The target was acylphosphatase from Galdieria.

Target sequence: MAGFILSSGLGSGSCGRLVLATGATVMCRSKPIAAVALKIFGRVQGVCYRASAAEKAEELNLVGWVRNNRDGTVEAEAQGTCDNLKLFVEWCKQGPDIAKVTKVEEQWKDIDTLDYSSFRVERTV

Starting nanobody, numbered sequentially along the chain: QVQLQESGGGLVQPGGSLRLSCAASGSVSGIRYMGWYRQPPGKQREWVATINSYGQTLYADSVKGRFAISRDNAKNTVYLQMNDLKPEDTAVYYCNASTRTEESWGQGTQVTVSS

Structure prediction before any mutation:
Amino acid sequence: MAGFILSSGLGSGSCGRLVLATGATVMCRSKPIAAVALKIFGRVQGVCYRASAAEKAEELNLVGWVRNNRDGTVEAEAQGTCDNLKLFVEWCKQGPDIAKVTKVEEQWKDIDTLDYSSFRVERTV
Amino acid sequence: QVQLQESGGGLVQPGGSLRLSCAASGSVSGIRYMGWYRQPPGKQREWVATINSYGQTLYADSVKGRFAISRDNAKNTVYLQMNDLKPEDTAVYYCNASTRTEESWGQGTQVTVSS
Repeated sequence: MAGFILSSGLGSGSCGRLVLATGATVMCRSKPIAAVALKIFGRVQGVCYRASAAEKAEELNLVGWVRNNRDGTVEAEAQGTCDNLKLFVEWCKQGPDIAKVTKVEEQWKDIDTLDYSSFRVERTV
Repeated sequence: QVQLQESGGGLVQPGGSLRLSCAASGSVSGIRYMGWYRQPPGKQREWVATINSYGQTLYADSVKGRFAISRDNAKNTVYLQMNDLKPEDTAVYYCNASTRTEESWGQGTQVTVSS
């Protein structure tokens, strides 16, 4: 119940806003944890994006996975507190220094439980 | 390889408390997350709590305010303090440890909450 719950409960007010732009409802309203699916466009492969994303996810106590797609994009799912997911998504829009991110697509959902035990780098598909 | 040894399970009355321990040994320097999961009778395994290498914690809604996960880095041990136990907390509790590439599970410890 320590800092995560208090931070999520106290700081999650901004997560409760409705967002219409994506066709999906902002997930940071009533539940302490959420999931976000990401598709990341640009010069994002061959630049240590996946390894850097996994490091950032652990720093934010997020679980999930990241992988390269054969179409040149990076795809990820992350799960954890809404506030930390927002920080992760902002990091993903920048990536590591040598990456050039041009677009990040986001799909959010509320979840009741974590579906993963860690944040993993997955094989290219 | 990481080996995990759980202890501290048992039979307890509703409203009681237990503390589970999970000692990690072997290749422990790569561990990034540790956590507790449980499998109630006849149900699938469900997540309970997670702690990462930075000491940040996260809990399932069903246990918030009653359970606390913590760790002792010197002993490579993670704990689950379970307070205000209820019959629905009855389950086999499993410890998990994950690196970036691998995960390990303990064999589980039975917790039974019965009046």

All structures and binding outcomes here were predicted from modelled complexes, not measured.

Trial 1 introduced T57I in CDR2 of the starting design, the first reference. The predicted effect was negative. Both threonine and isoleucine only grazed target Asn61. Elsewhere, binder Ser98 lost its hydrogen bond to target Ser117, while binder Tyr37 picked up contacts with target Tyr116 and Ser117. The local contacts did not explain the decline, and Thr57 stayed.

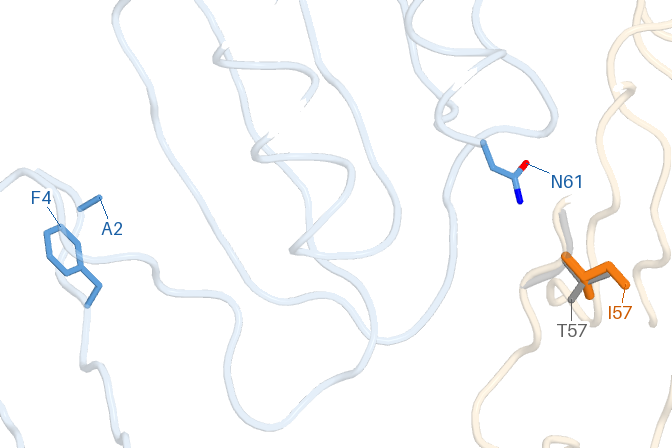
T57I near target Asn61, with the old side chain in gray, the new one in orange and target residues in blue. Each close-up shows one of several predicted models, with close polar atoms joined by dashes; the text goes by what most predictions agree on, which may be fewer bonds.

Trial 2 combined N52H in CDR2 with R100H in CDR3, and the modelled interaction got much weaker. In the reference, Asn52 hydrogen-bonded to the backbone of target Glu58 and lay against Asn61, while Arg100 formed a salt bridge with target Glu55. The variant had no reliable pose, and neither histidine could be singled out. Both were dropped.

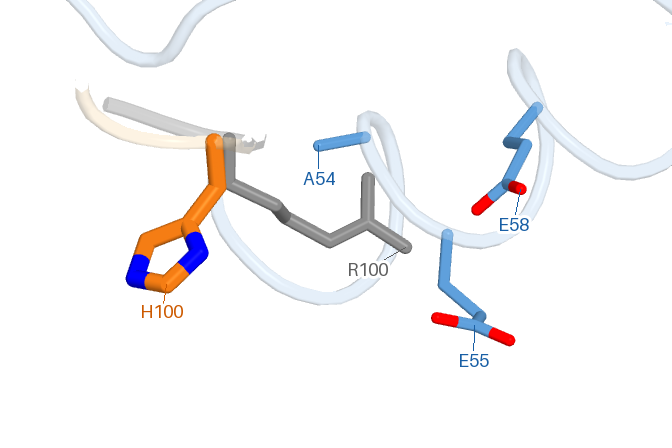
R100H overlaid on the earlier design's pose, beside target Ala54, Glu55 and Glu58.

Trial 3 made T99S in CDR3, with a positive predicted effect. Thr99 had hardly reached target Ser118, whereas Ser99 hydrogen-bonded to it through its own backbone, and neighbouring Ser98 settled against target Ser117. Removing the methyl branch may have let CDR3 lie closer to this target loop. The variant became the reference.

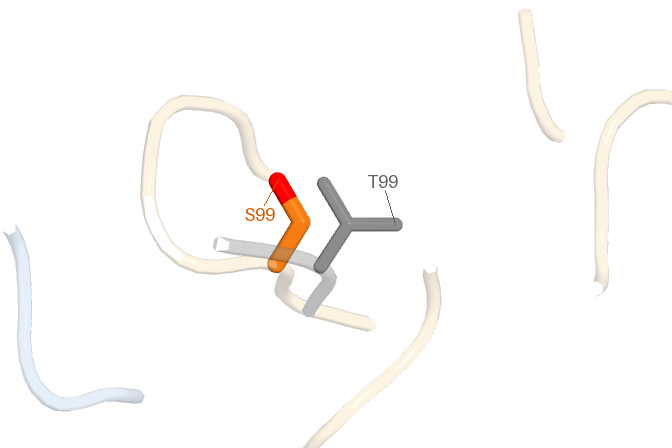
T99S, with no target residue near enough to be drawn.

Trial 4 added T101Y, also in CDR3. The modelled interaction got stronger. Tyr101 kept the backbone hydrogen bond that threonine had made to target Arg120 and also rested against Val121. Covering that nonpolar strand residue with a ring plausibly outweighed the loss of binder Gln56's backbone hydrogen bond to target Asn61 and binder Asp61's contact with target Pro32. Tyr101 was carried forward.

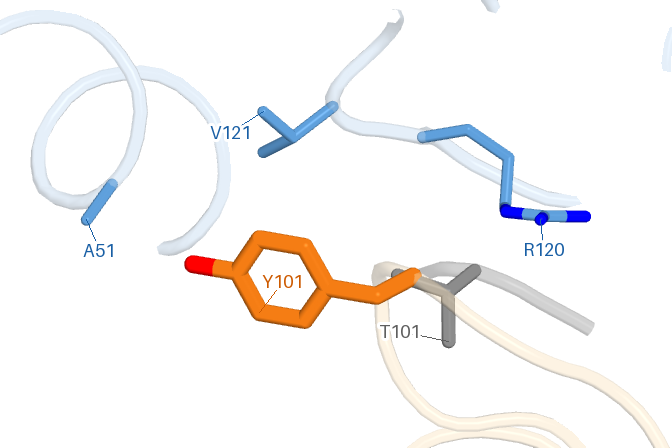
T101Y with target Ala51, Arg120 and Val121.

Trial 5 tested L58N in CDR2, and the predicted effect was negative. Leu58 had lain against target Asn61 and Leu114. Asparagine still touched Leu114 and hydrogen-bonded to Asn61, but binder Tyr101 lost its bond to target Arg120. A polar amide was probably a poorer partner for Leu114, even with a new hydrogen bond. Leu58 remained.

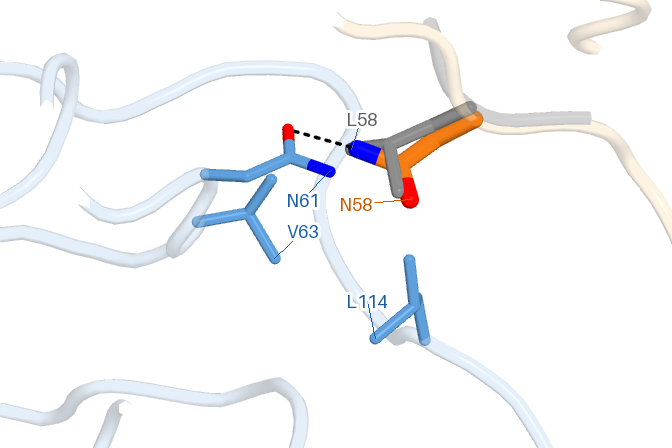
L58N among target Asn61, Val63 and Leu114.

In trial 6, R32F in CDR1 made the modelled interaction weaker. Arg32 had formed salt bridges with Glu55 and Glu58 on the target's helix. Phenylalanine still leaned on Glu58 but could not pair with either charge, which likely accounted for the decline. Binder Tyr54 also lost contact with Glu58. The reference kept Arg32.

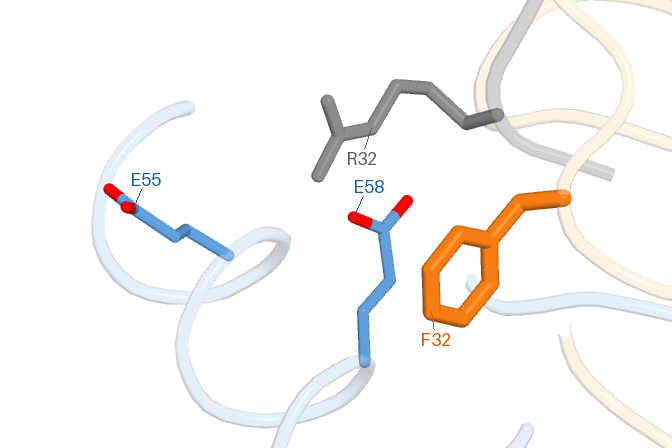
R32F facing target Glu55 and Glu58.

Trial 7 made N52D in CDR2. Its predicted effect was strongly negative. Asn52 had hydrogen-bonded to the backbone of target Glu58 and to Asn61, while the aspartate variant could not be placed with confidence. Aspartate has nearly the same shape, so the likely problems were the missing hydrogen-bond donor and a negative charge beside an acidic helix. Asn52 was retained.

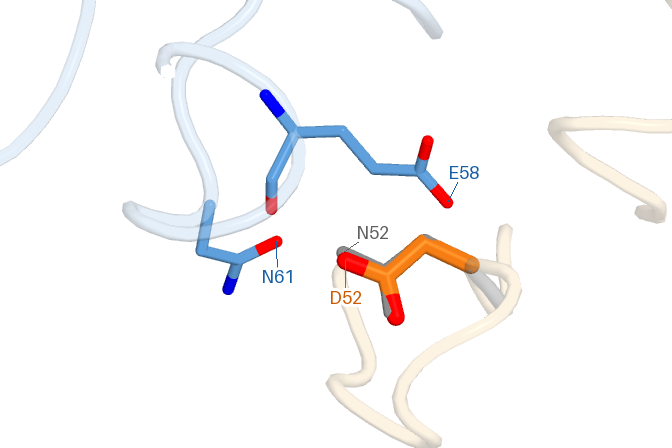
N52D overlaid on the earlier design's pose, next to target Glu58 and Asn61.

Trial 8 paired S53T with L58V, both in CDR2, and the modelled interaction was essentially unchanged. Ser53 had hydrogen-bonded to target Glu58, but Thr53 made no consistent contact. Val58 touched target Thr81 in place of Asn61 and Leu114. CDR3 lost contacts with target Val121, while binder Trp47 and Gln56 gained contacts with target Ile33 and Leu60, respectively. These shifts may have offset one another. The reference stood.

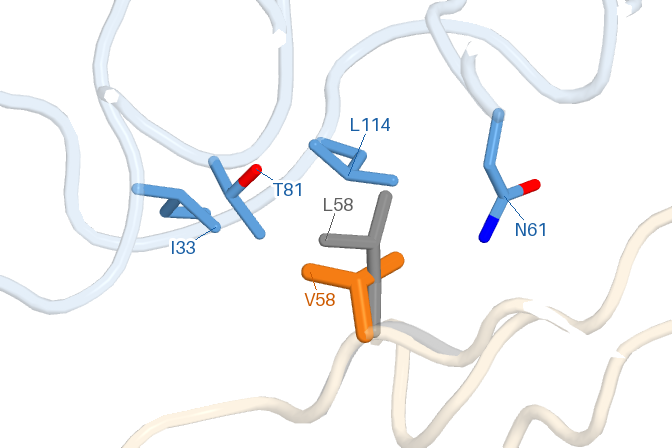
L58V with the old binder overlaid on the new pose, near target Ile33, Asn61, Thr81 and Leu114.

Trial 9 brought together R32Y in CDR1 and Q56Y in CDR2, for a negative predicted effect. Tyr32 touched target Glu58 without arginine's salt bridges. Tyr56 stayed against target Asn61 but lacked glutamine's hydrogen bond to the Glu59 backbone. Losing the charge at position 32 echoed trial 6, although either substitution could have contributed. Neither was kept.

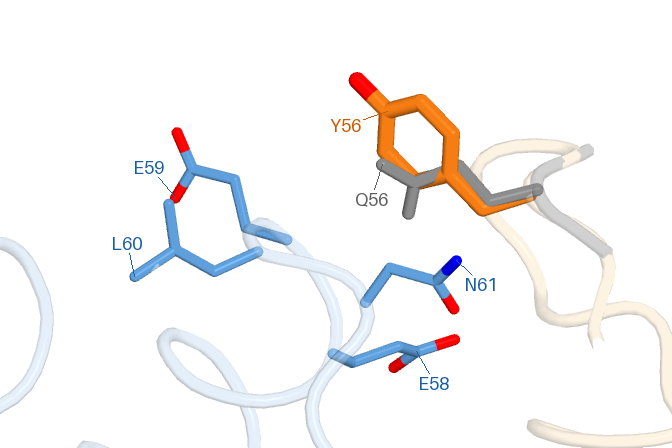
Q56Y alongside target Glu58, Glu59, Leu60 and Asn61.

Trial 10 combined Y33F in CDR1 with E102S in CDR3. The modelled interaction got stronger. Tyr33 had touched target Glu58 and Ser118 and hydrogen-bonded to the Phe119 backbone. Phe33 gave up that bond but nestled against Glu58, Asn61, Leu62, Val63 and Ser118. Position 102 only brushed target Arg120 before and after. The ring may have fitted better without its hydroxyl, or removing a negative charge may have helped; the trial could not separate the two. Both substitutions entered the reference.

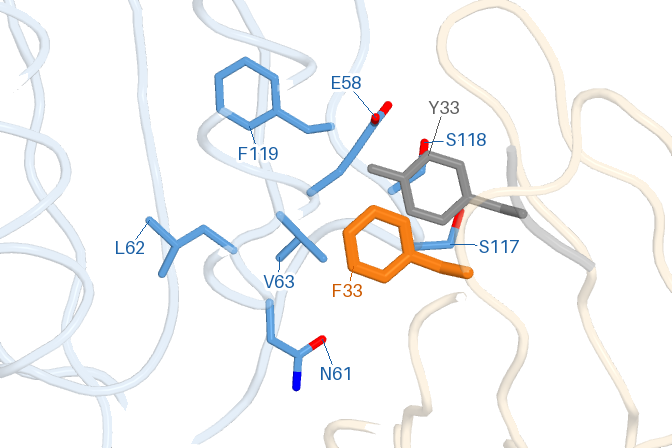
Y33F with target Glu58, Asn61, Leu62, Val63, Ser118 and Phe119.

Trial 11 tried S98Y in CDR3, and the predicted effect was sharply negative. Ser98 had hydrogen-bonded to target Ser117 and sat close against both Ser117 and Ser118. With tyrosine, no dependable pose emerged. The site probably had room for a small hydroxyl side chain but not for a ring. Ser98 stayed.

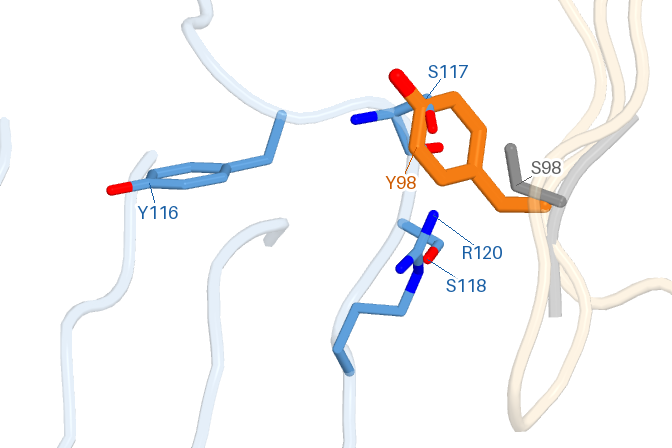
S98Y overlaid on the earlier design's pose, by target Tyr116, Ser117, Ser118 and Arg120.

With L58E in CDR2, trial 12 left the modelled interaction far weaker. Leu58 in this reference touched target Ile33 and Leu114, and the glutamate variant had no well-defined placement. Burying a charge against those greasy side chains would be costly, consistent with the milder decline for neutral asparagine. The substitution was discarded.

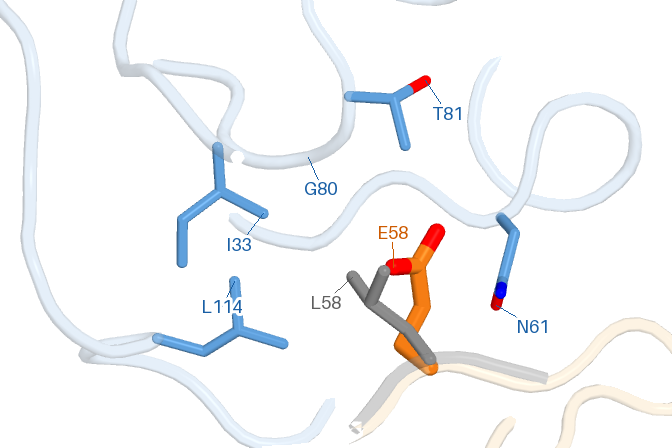
L58E overlaid on the earlier design's pose, near target Ile33, Asn61, Thr81 and Leu114.

Trial 13 introduced N52F in CDR2. The predicted effect was heavily negative. Asn52 had been bonded to the backbone of target Glu58 and tucked against Asn61, and the variant's pose was uncertain. Phenylalanine could not supply that hydrogen bond and was probably too bulky. Together with the aspartate result, this suggested a need for a compact, neutral donor. Asn52 remained.

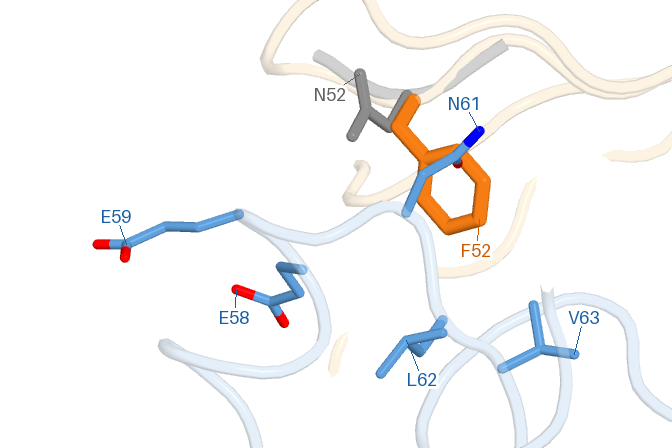
N52F overlaid on the earlier design's pose, beside target Glu58, Glu59, Asn61, Leu62 and Val63.

Trial 14 made R100K in CDR3, and the modelled interaction got much weaker. In the reference, Arg100 lay against target Ala54, Glu58 and Val121, formed a salt bridge with Glu58 and paired backbone to backbone with Val121. Lysine kept the Ala54 and Val121 contacts and added a backbone hydrogen bond to target Arg120, but left Glu58 for a salt bridge with Glu55. Losing Glu58 may have mattered, though the contacts did not explain so large a drop. Arg100 was kept.

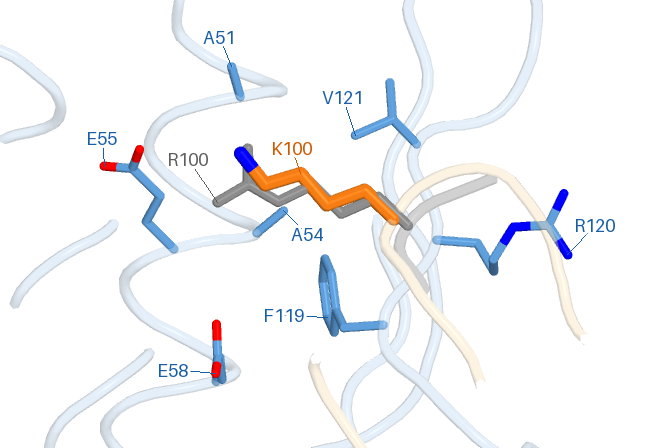
R100K with target Ala54, Glu55, Glu58, Arg120 and Val121.

Trial 15 tested R100Y at the same CDR3 position. The predicted effect was about neutral. Tyr100 lay along target Ala54, Glu55 and Glu58, replaced the Glu58 salt bridge with a hydrogen bond, kept the backbone pairing with Val121 and added a backbone bond to Arg120. Set beside lysine, this suggested that a flat group reaching Glu58 mattered more than positive charge. The reference was unchanged.

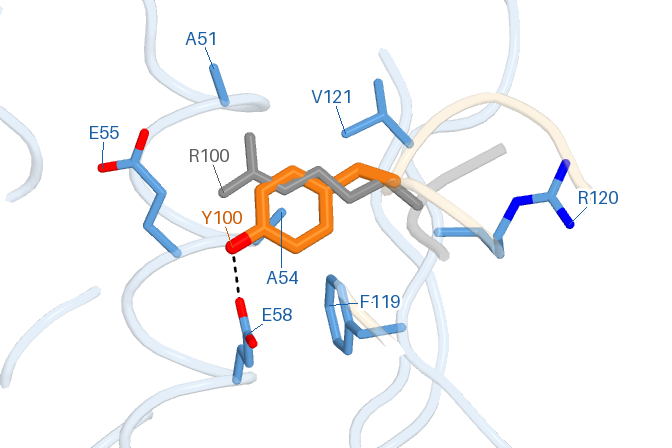
R100Y against target Ala54, Glu55, Glu58, Arg120 and Val121.

In trial 16, F33I in CDR1 left the modelled interaction about the same. Of phenylalanine's contacts with target Glu58, Asn61, Leu62, Val63 and Ser118, isoleucine retained only Ser118, while binder Thr57 gained a backbone hydrogen bond to Asn61. The ring's broad contact therefore seemed dispensable, another reason not to credit it with the gain in trial 10. Phe33 stayed.

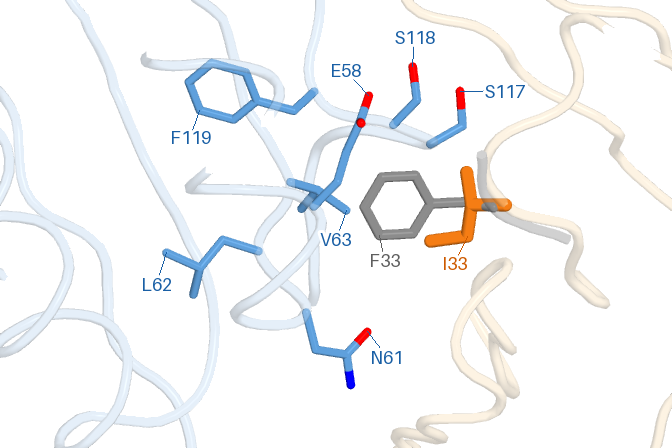
F33I with target Glu58, Asn61, Leu62, Val63 and Ser118.

The best design was the reference set in trial 10, carrying Y33F, T99S, T101Y and E102S. Its modelled interaction was much stronger than the starting design's, and its interface was predicted with confidence.

Final sequence: QVQLQESGGGLVQPGGSLRLSCAASGSVSGIRFMGWYRQPPGKQREWVATINSYGQTLYADSVKGRFAISRDNAKNTVYLQMNDLKPEDTAVYYCNASSRYSESWGQGTQVTVSS

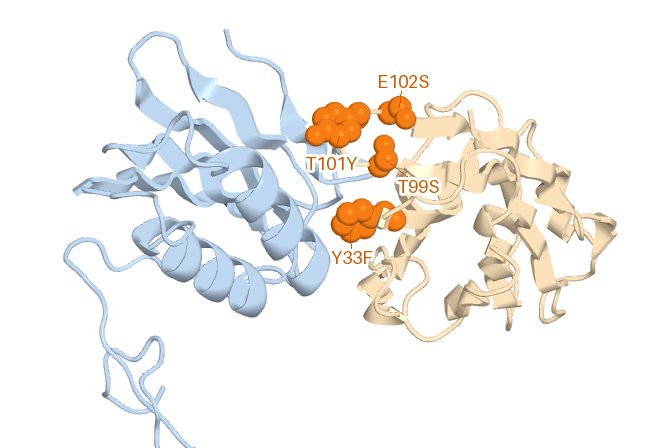
The final complex, with the target in pale blue, the binder in pale orange and side chains that differ from the start as orange spheres.

Against the target's acidic helix, centred on Glu58, the predictions favored a binder with positively charged Arg32, compact hydrogen-bonding Asn52 and a flat, polar-tipped side chain at position 100, either arginine or tyrosine. Along target Ser117 to Val121, they favored small serines at binder positions 98 and 99 and an aromatic Tyr101 over Val121. Nonpolar side chains suited binder position 58, where leucine met target Ile33 and Leu114, and position 33, where phenylalanine and isoleucine fared alike. Binder Trp47, against target Thr113 and Leu114, and Glu103, paired with target Arg120, also contributed contacts but were never varied. The predictions argued against negative charge at binder positions 52 and 58, asparagine at 58, isoleucine at 57, bulky rings at 52 and 98, an aromatic in place of Arg32, and treating lysine as a stand-in for Arg100.